The starting design is an antibody Fv set against a DUF5751 domain-containing protein from Stygiolobus.

Target sequence: MKALLVLVAMKDENLEKTFRKVFADVRSSGSKKAFINVISEQPFHKVVDYIREPMLDNIDIGYELFLWKRDDIAKVVEENSKKEFDGVLLYCDSENRVLIEKLFSQLPNNIRANLLKDNCRNPSV

Starting design: VH: EVQLVESGGGLVQPGGSLRLSCAASEITFSGYLMRWVRQAPGKGLEWVSDILNPVNTFYADSVKGRFSISRDNSKNTMYLQMSDLRAEDTAVYYCARVDLLKGLSTDVWGQGTTVTVSS VL: DIQMTQSPASLSASVGDRVTISCQASQDVERYLNWYQHKPGRAPKLLIFDASSLHTGVPSRFSGSGSGTHFTLTISSLQPEDIATYYCLQDYSYPSTFGGGTKVEIK

Predicted complex (target, then binder):
Amino acid sequence: MKALLVLVAMKDENLEKTFRKVFADVRSSGSKKAFINVISEQPFHKVVDYIREPMLDNIDIGYELFLWKRDDIAKVVEENSKKEFDGVLLYCDSENRVLIEKLFSQLPNNIRANLLKDNCRNPSV
Amino acid sequence: EVQLVESGGGLVQPGGSLRLSCAASEITFSGYLMRWVRQAPGKGLEWVSDILNPVNTFYADSVKGRFSISRDNSKNTMYLQMSDLRAEDTAVYYCARVDLLKGLSTDVWGQGTTVTVSS
Amino acid sequence: DIQMTQSPASLSASVGDRVTISCQASQDVERYLNWYQHKPGRAPKLLIFDASSLHTGVPSRFSGSGSGTHFTLTISSLQPEDIATYYCLQDYSYPSTFGGGTKVEIK
């Protein structure tokens, strides 16, 4: 069974839509395991409120959710460097592109080589 | 029916250590926030700690730096490692499951395990 | 830290009485306020989530209302099995904090 690394840094109002796309992309990859990292300055419960419906609709996917602040890049890298991934999925808006690019660049080469989808290079306005 | 069972309580001297366990009977802990709540004799309920995953852990100020919460999803078990125990840590300790998707409500509770810190 | 103040600390009422318990938050907690029933020697039990939503299997005589800083739990017709201590809990921000509890007794 393959595991995916998912990195999300989006404005709050776009989190629900983004998570629906995340789960669609996870299903398309044939994976049933995802380590989903959300970088947000919002309180924990607010993030959960935005993603509630997509998570409920996809309870069959073995996801683990990680909630981070923008200052946590080193911790995100450290935590995910301990794991093996068969793919990496990136989701961000234009405000968070630099953050996600910095984070991704600090991951080990073996993880970065498995980039499957980069939704930061085609930001919607 | 999901059941949570605490274990590891007992009598311990001040400054001592104790590890509590919480085992689930029917469900992986994957996808749930897990919680410890305690009640000291003659007092109300007090939130102690939550864990979502190994890096998203949260503690009451009264236990921060002394208690460490962890989980092993392969064993459906959560742990509370208590160190530098003090008299005020004497309580019944409940483990609980938190439904992230319904108001962070604590929908499943264990029956509790008693910790007594006494010289 | 958000302080939760419950009142009254205790009350006595007759079977069939309407009972109201209040919970005051020191800061706005929106609707992240849940109510629990706790009987001695038993595990606590969820009654109300999201301030006003009735948890599955809880009798309809229980209801919750409020938002922001002031919340109430109401038992429309008190029954003998409702003898317990009732707690509010805010999960709006860490640390999560309980109210001091309200002990309900039958006269």

Numbering is sequential along each chain. Heavy-chain CDR-H2 lies along a target strand, where its Asn53 and Asn56 hydrogen-bond to the backbone of Leu65 and Leu67. Heavy-chain leucines 33, 52, 100 and 104 surround target Phe44, while the light chain meets the helical residues His45, Lys46 and Asp49. All structures and binding effects come from a prediction model, and none is measured.

## Trial 1

The heavy-chain p.Leu52Ala + light-chain p.Glu30Trp variant shows greatly reduced predicted binding. The incumbent's Leu52 (CDR-H2) packs against target Phe44 and Leu65, and its Glu30 (CDR-L1) forms a salt bridge with target Lys46. The variant cannot be placed reliably, and either lost bulk or lost charge could be responsible.

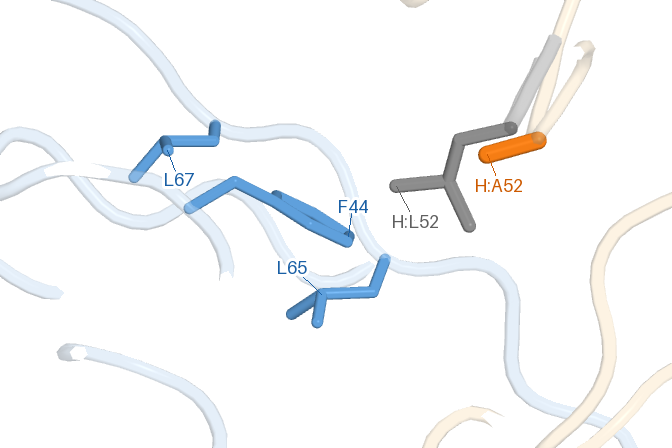
Heavy-chain p.Leu52Ala near target Phe44, Leu65 and Leu67, with the old side chain gray, the new one orange and the target blue. Each close-up shows one of several predicted models, with close polar atoms joined by dashes; the description keeps to bonds found in a majority of the models.

## Trial 2

With heavy-chain p.Leu52Tyr + p.Asn53Leu, binding drops sharply, per the model. Again no dependable pose emerges. Tyrosine may crowd the space beside target Phe44, and leucine lacks the amide with which Asn53 bonds to the target backbone.

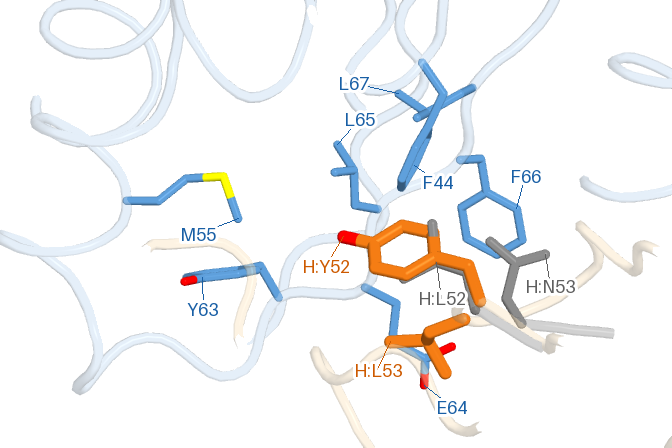
Heavy-chain p.Leu52Tyr + p.Asn53Leu laid onto the incumbent's pose, near target Phe44, Leu65 and Phe66.

## Trial 3

When introduced, light-chain p.Tyr32Phe has little effect on predicted binding, and the incumbent stands. This CDR-L1 ring still rests on target His45 and Asp49 but loses its hydrogen bond to Asp49, suggesting that the hydroxyl is dispensable.

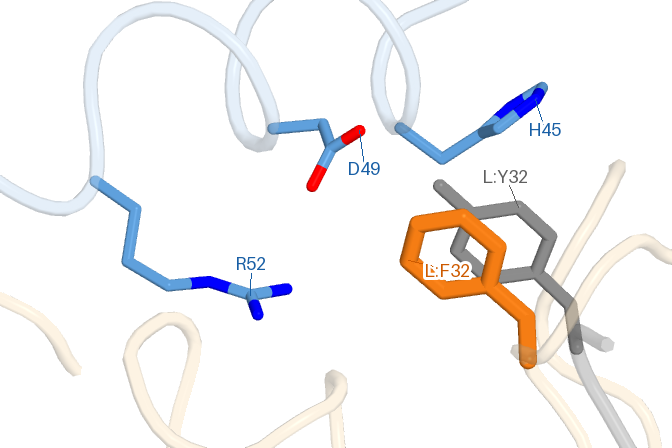
Light-chain p.Tyr32Phe beside target His45, Asp49 and Arg52.

## Trial 4

For heavy-chain p.Ser105Tyr, the model expects binding to rise, and the edit is carried forward. Neither side chain at this CDR-H3 position contacts the target consistently, so the effect may be indirect. Nearby, heavy-chain Leu100 gains packing on target Val48 and a backbone hydrogen bond to Arg52, while light-chain Tyr92 leaves target His45.

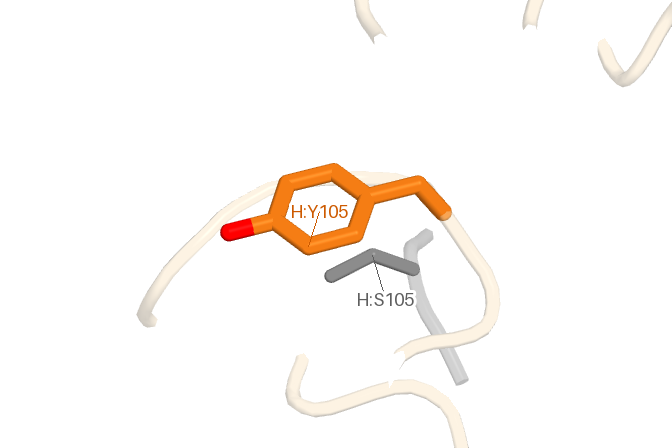
Heavy-chain p.Ser105Tyr, with no target residue close enough to draw.

## Trial 5

The heavy-chain p.Leu104Tyr variant shows essentially unchanged predicted binding and is not kept. The incumbent's Leu104 (CDR-H3) now lies against target His45, as does the tyrosine. Light-chain Tyr92 regains that histidine, with no evident net benefit.

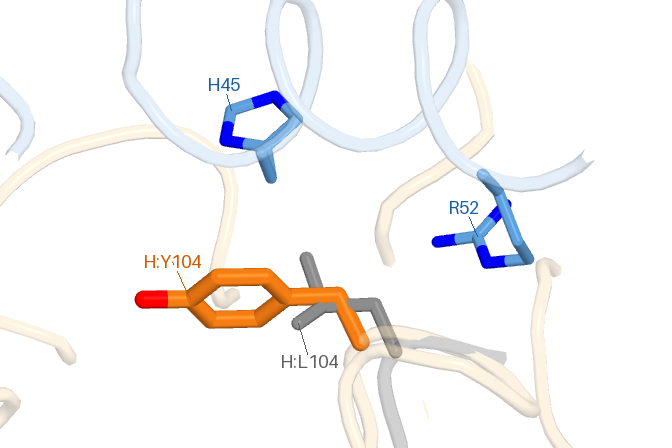
Heavy-chain p.Leu104Tyr near target His45 and Arg52.

## Trial 6

With heavy-chain p.Leu52Ile + p.Val55Ile, modelled binding drops steeply. Position 52 keeps target Phe44 but loses Leu67, which it reaches in the incumbent. Position 55 still covers target Phe66, Trp68 and Glu79. These small contact changes hardly explain the loss, though CDR-H2 may be sensitive to side-chain shape.

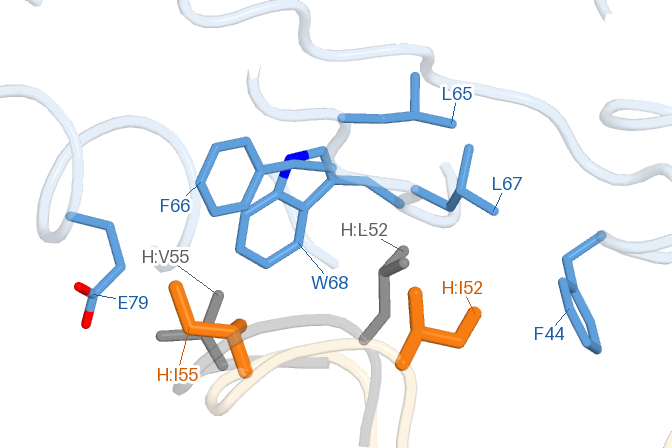
Heavy-chain p.Leu52Ile + p.Val55Ile among target Phe44, Phe66, Leu67, Trp68 and Glu79.

## Trial 7

Introduced together, heavy-chain p.Leu104Ile + light-chain p.Asp91Glu improve predicted binding, giving a new incumbent. Ile104 adds target Val48 to the existing His45 contact. In CDR-L3, Glu91 keeps the backbone hydrogen bond to target His45 but no longer packs on it. The added nonpolar contact is a plausible cause, although neither edit is tested alone.

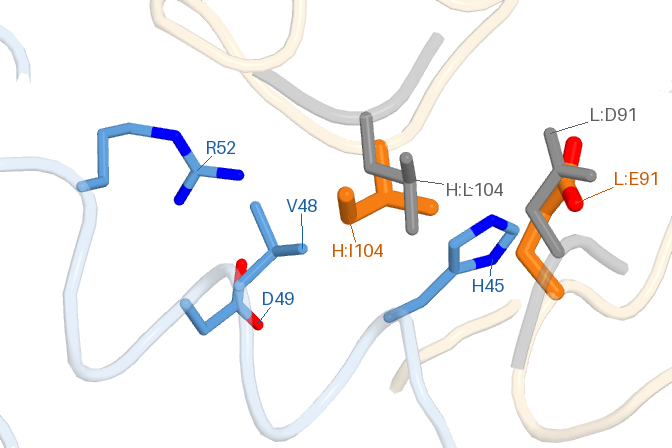
Heavy-chain p.Leu104Ile + light-chain p.Asp91Glu near target His45 and Val48.

## Trial 8

For heavy-chain p.Phe29Ser + p.Gly31Leu, the model expects binding to rise, and both CDR-H1 edits are retained. Position 29 gives up its packing on target Ile59 and Tyr63, while position 31, previously without a stable contact, takes over Tyr63. Heavy-chain Asn56 also settles against target Phe44. Moving the loop's hydrophobic side chain may seat it better, but the credit belongs to the pair.

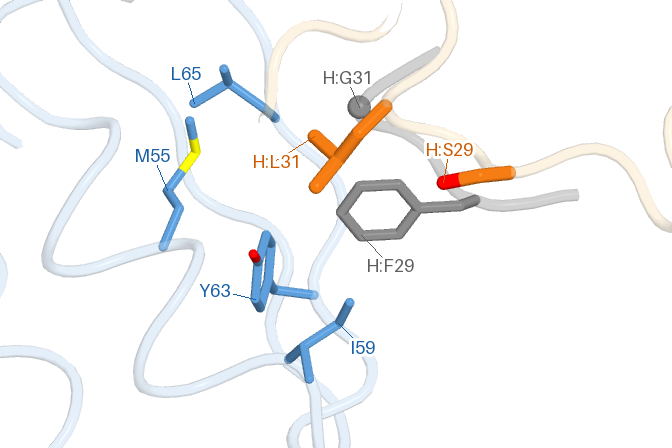
Heavy-chain p.Phe29Ser + p.Gly31Leu near target Met55, Ile59 and Tyr63.

## Trial 9

The heavy-chain p.Lys102Arg + light-chain p.Glu30Lys variant shows much weaker predicted binding. Both residues at CDR-H3 position 102 only graze target Arg52. The light-chain charge reversal removes the salt bridge to target Lys46, which light-chain Tyr32 also leaves, making it the likelier cause.

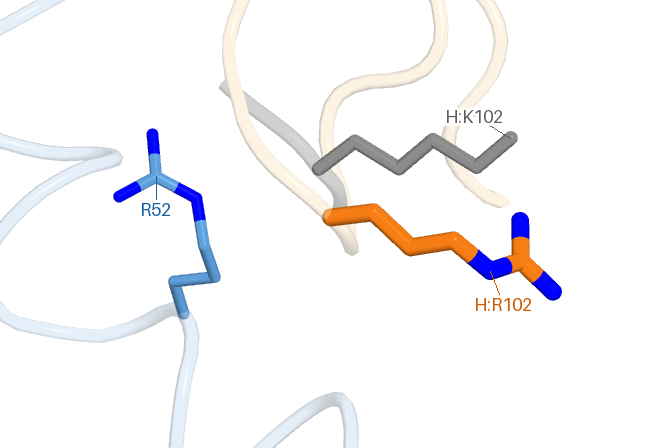
Heavy-chain p.Lys102Arg beside target Arg52.

## Trial 10

With heavy-chain p.Ser30Tyr + p.Leu101Tyr, binding drops, per the model. Tyr30 (CDR-H1) turns a marginal contact with target Glu64 into packing. Tyr101 (CDR-H3) covers target Met55, Leu56 and Ile59, as the leucine does, and adds a hydrogen bond to Tyr63. However, heavy-chain Leu31 shifts from target Tyr63 to Met55, and heavy-chain Asn56 loses target Phe44, which may offset those additions.

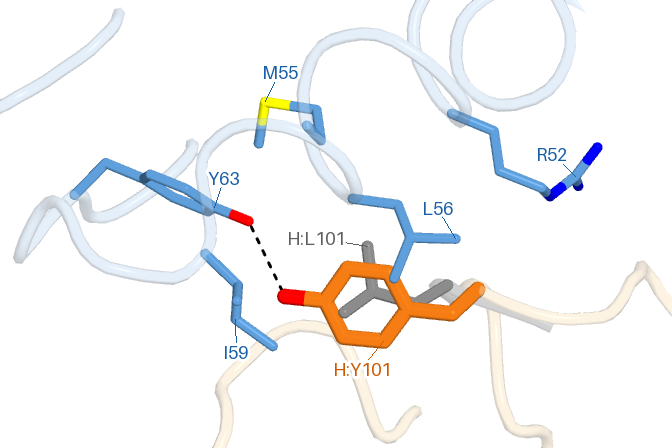
Heavy-chain p.Leu101Tyr near target Met55, Leu56, Ile59 and Tyr63.

## Trial 11

When introduced, light-chain p.Tyr32Asp + p.Glu91Tyr severely impair predicted binding. Asp32 trades packing on target Lys46 and Asp49, and the hydrogen bond to Asp49, for a bond to His45 and a salt bridge with Lys46. Tyr91 keeps its backbone bond to target His45 and now packs there, but light-chain Tyr94 loses its hydrogen bond to that residue. Losing the ring at 32, placing an acid near target Asp49 or crowding His45 could each contribute.

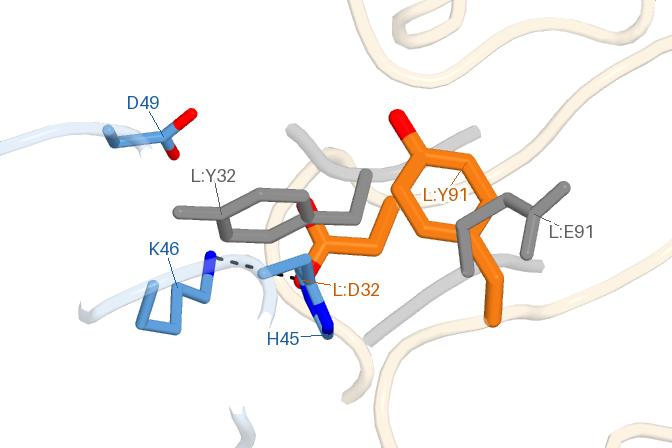
Light-chain p.Tyr32Asp + p.Glu91Tyr near target His45, Lys46 and Asp49.

## Trial 12

For heavy-chain p.Leu101Tyr alone, the model expects binding to fall. The tyrosine again bonds to target Tyr63, which heavy-chain Leu31 leaves, and heavy-chain Asn56 again loses target Phe44. This edit therefore suffices to explain trial 10, perhaps because the larger ring disturbs neighbouring packing.

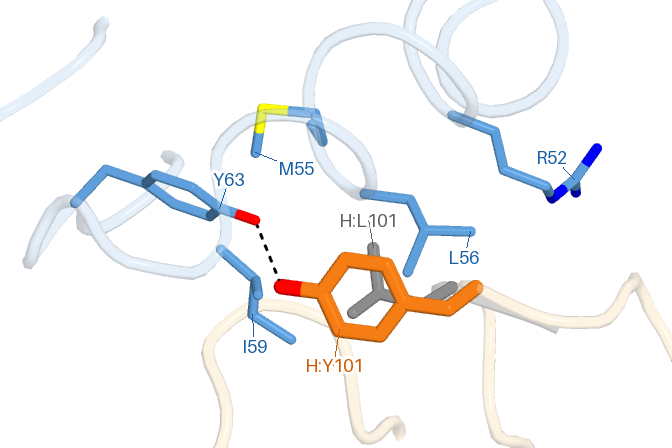
Heavy-chain p.Leu101Tyr near target Met55, Leu56, Ile59 and Tyr63.

## Trial 13

The heavy-chain p.Asn53Trp + light-chain p.Glu30Lys variant shows a large loss of predicted binding. Trp53 only brushes target Glu64 and Leu65, giving up the asparagine's bond to the Leu65 backbone and its packing on Phe66. The salt bridge to target Lys46 also disappears, so either edit could be responsible.

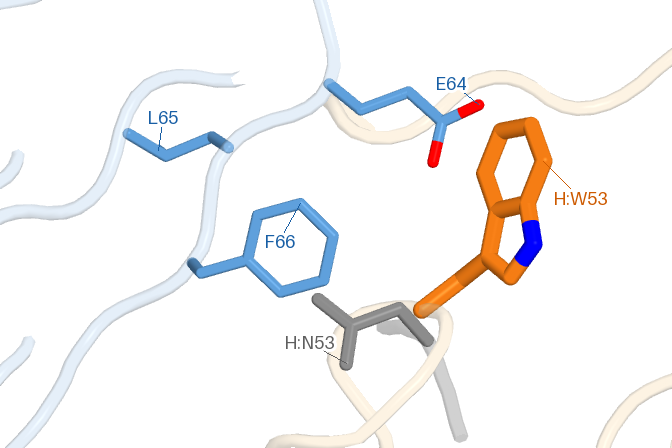
Heavy-chain p.Asn53Trp beside target Glu64, Leu65 and Phe66.

## Trial 14

With heavy-chain p.Lys102Leu, modelled binding holds about steady, and the incumbent remains. Leucine, like lysine, makes only glancing contact with target Arg52. This apparent tolerance supports, without proving, the view that the light-chain edit drives the loss in trial 9.

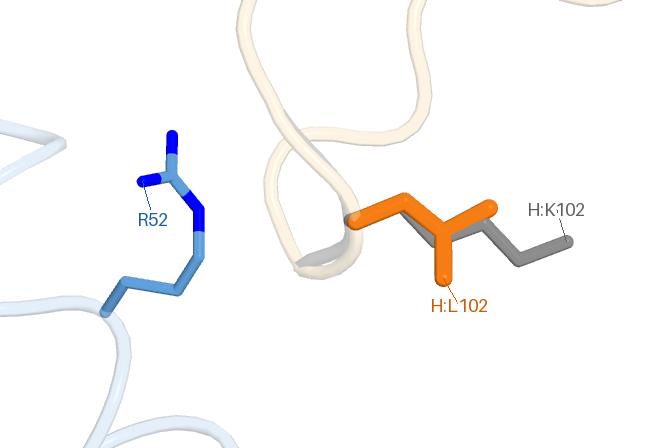
Heavy-chain p.Lys102Leu beside target Arg52.

## Trial 15

When introduced, heavy-chain p.Leu101Glu impairs predicted binding. Glutamate keeps target Leu56 but loses Met55 and Ile59, and heavy-chain Asn56 and Phe58 both leave target Phe44. A carboxylate probably suits this nonpolar patch poorly.

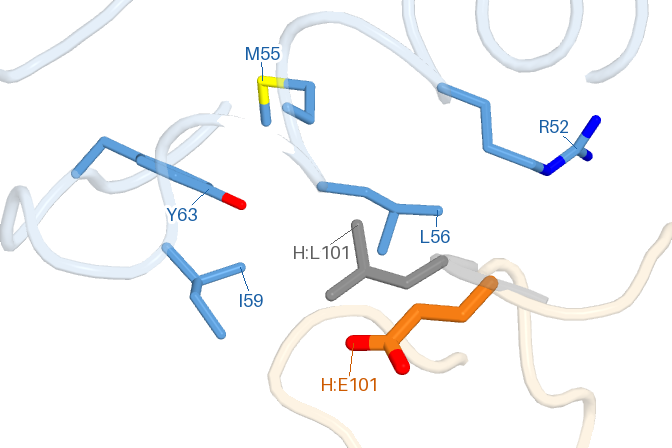
Heavy-chain p.Leu101Glu near target Met55, Leu56 and Ile59.

## Trial 16

For heavy-chain p.Leu101Tyr + light-chain p.Tyr94Asn, the model expects binding to fall sharply. Tyr101 repeats its earlier contacts. In CDR-L3, Asn94 scarcely reaches target His45, where the tyrosine both packs and hydrogen-bonds. The loss exceeds that in trial 12, suggesting that Tyr94 contributes in its own right.

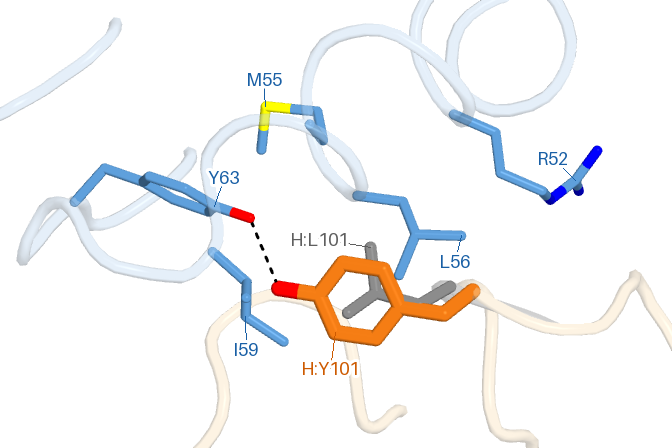
Heavy-chain p.Leu101Tyr near target Met55, Leu56, Ile59 and Tyr63.

## Trial 17

The heavy-chain p.Leu100Gln variant shows greatly reduced predicted binding. This CDR-H3 position keeps its packing on target Val48 and its backbone bond to Arg52, although heavy-chain Asn56 loses target Phe44. Contacts alone do not explain so large an effect; burying a polar amide near Val48 and Phe44 may be costly.

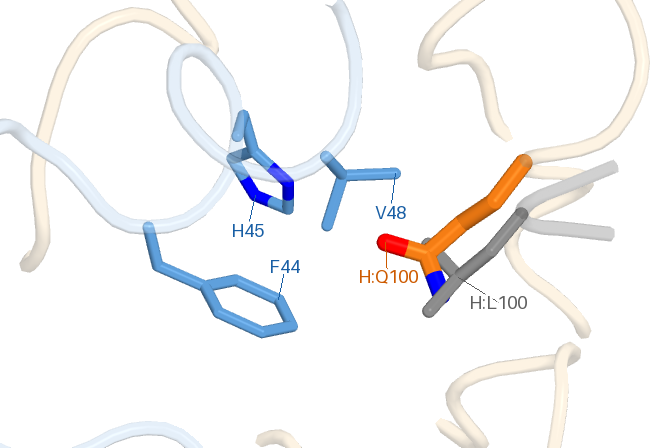
Heavy-chain p.Leu100Gln near target Phe44, His45 and Val48.

## Final design

The best design is the incumbent from trial 8, carrying heavy-chain p.Phe29Ser + p.Gly31Leu + p.Leu104Ile + p.Ser105Tyr and light-chain p.Asp91Glu. It is predicted to bind far better than the start, with a confidently modelled interface.

Final sequence: VH: EVQLVESGGGLVQPGGSLRLSCAASEITSSLYLMRWVRQAPGKGLEWVSDILNPVNTFYADSVKGRFSISRDNSKNTMYLQMSDLRAEDTAVYYCARVDLLKGIYTDVWGQGTTVTVSS VL: DIQMTQSPASLSASVGDRVTISCQASQDVERYLNWYQHKPGRAPKLLIFDASSLHTGVPSRFSGSGSGTHFTLTISSLQPEDIATYYCLQEYSYPSTFGGGTKVEIK

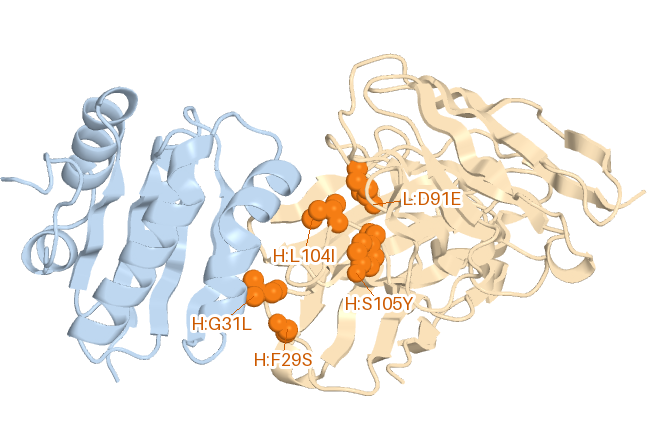
The final complex, with the target pale blue, the binder pale orange and side chains that differ from the start as orange spheres.

The predictions favor aliphatic heavy-chain residues on the target's hydrophobic surface: Leu100 on Val48, Leu101 on Met55, Leu56 and Ile59, Ile104 on His45 and Val48, and Leu31 on Tyr63. The last two arrive through paired edits, alongside light-chain Glu91 and heavy-chain Ser29 respectively. Heavy-chain Tyr105 appears to help indirectly.

They also favor leaving CDR-H2 intact, with its Asn53 and Asn56 bonded to the target strand, Val55 on target Phe66 and Trp68, and Phe58 on target Phe44. Every variant altering heavy-chain 52, 53 or 55 fares far worse, though always with a second edit. On the light chain, the favored pattern is an acid at 30 facing target Lys46, an aromatic ring at 32 over Asp49, and tyrosine at 94 against His45.

The predictions disfavor glutamine at heavy-chain 100, tyrosine or glutamate at heavy-chain 101, and probably a positive charge facing target Lys46. An added hydrogen bond or salt bridge does not ensure better predicted binding when surrounding packing is lost.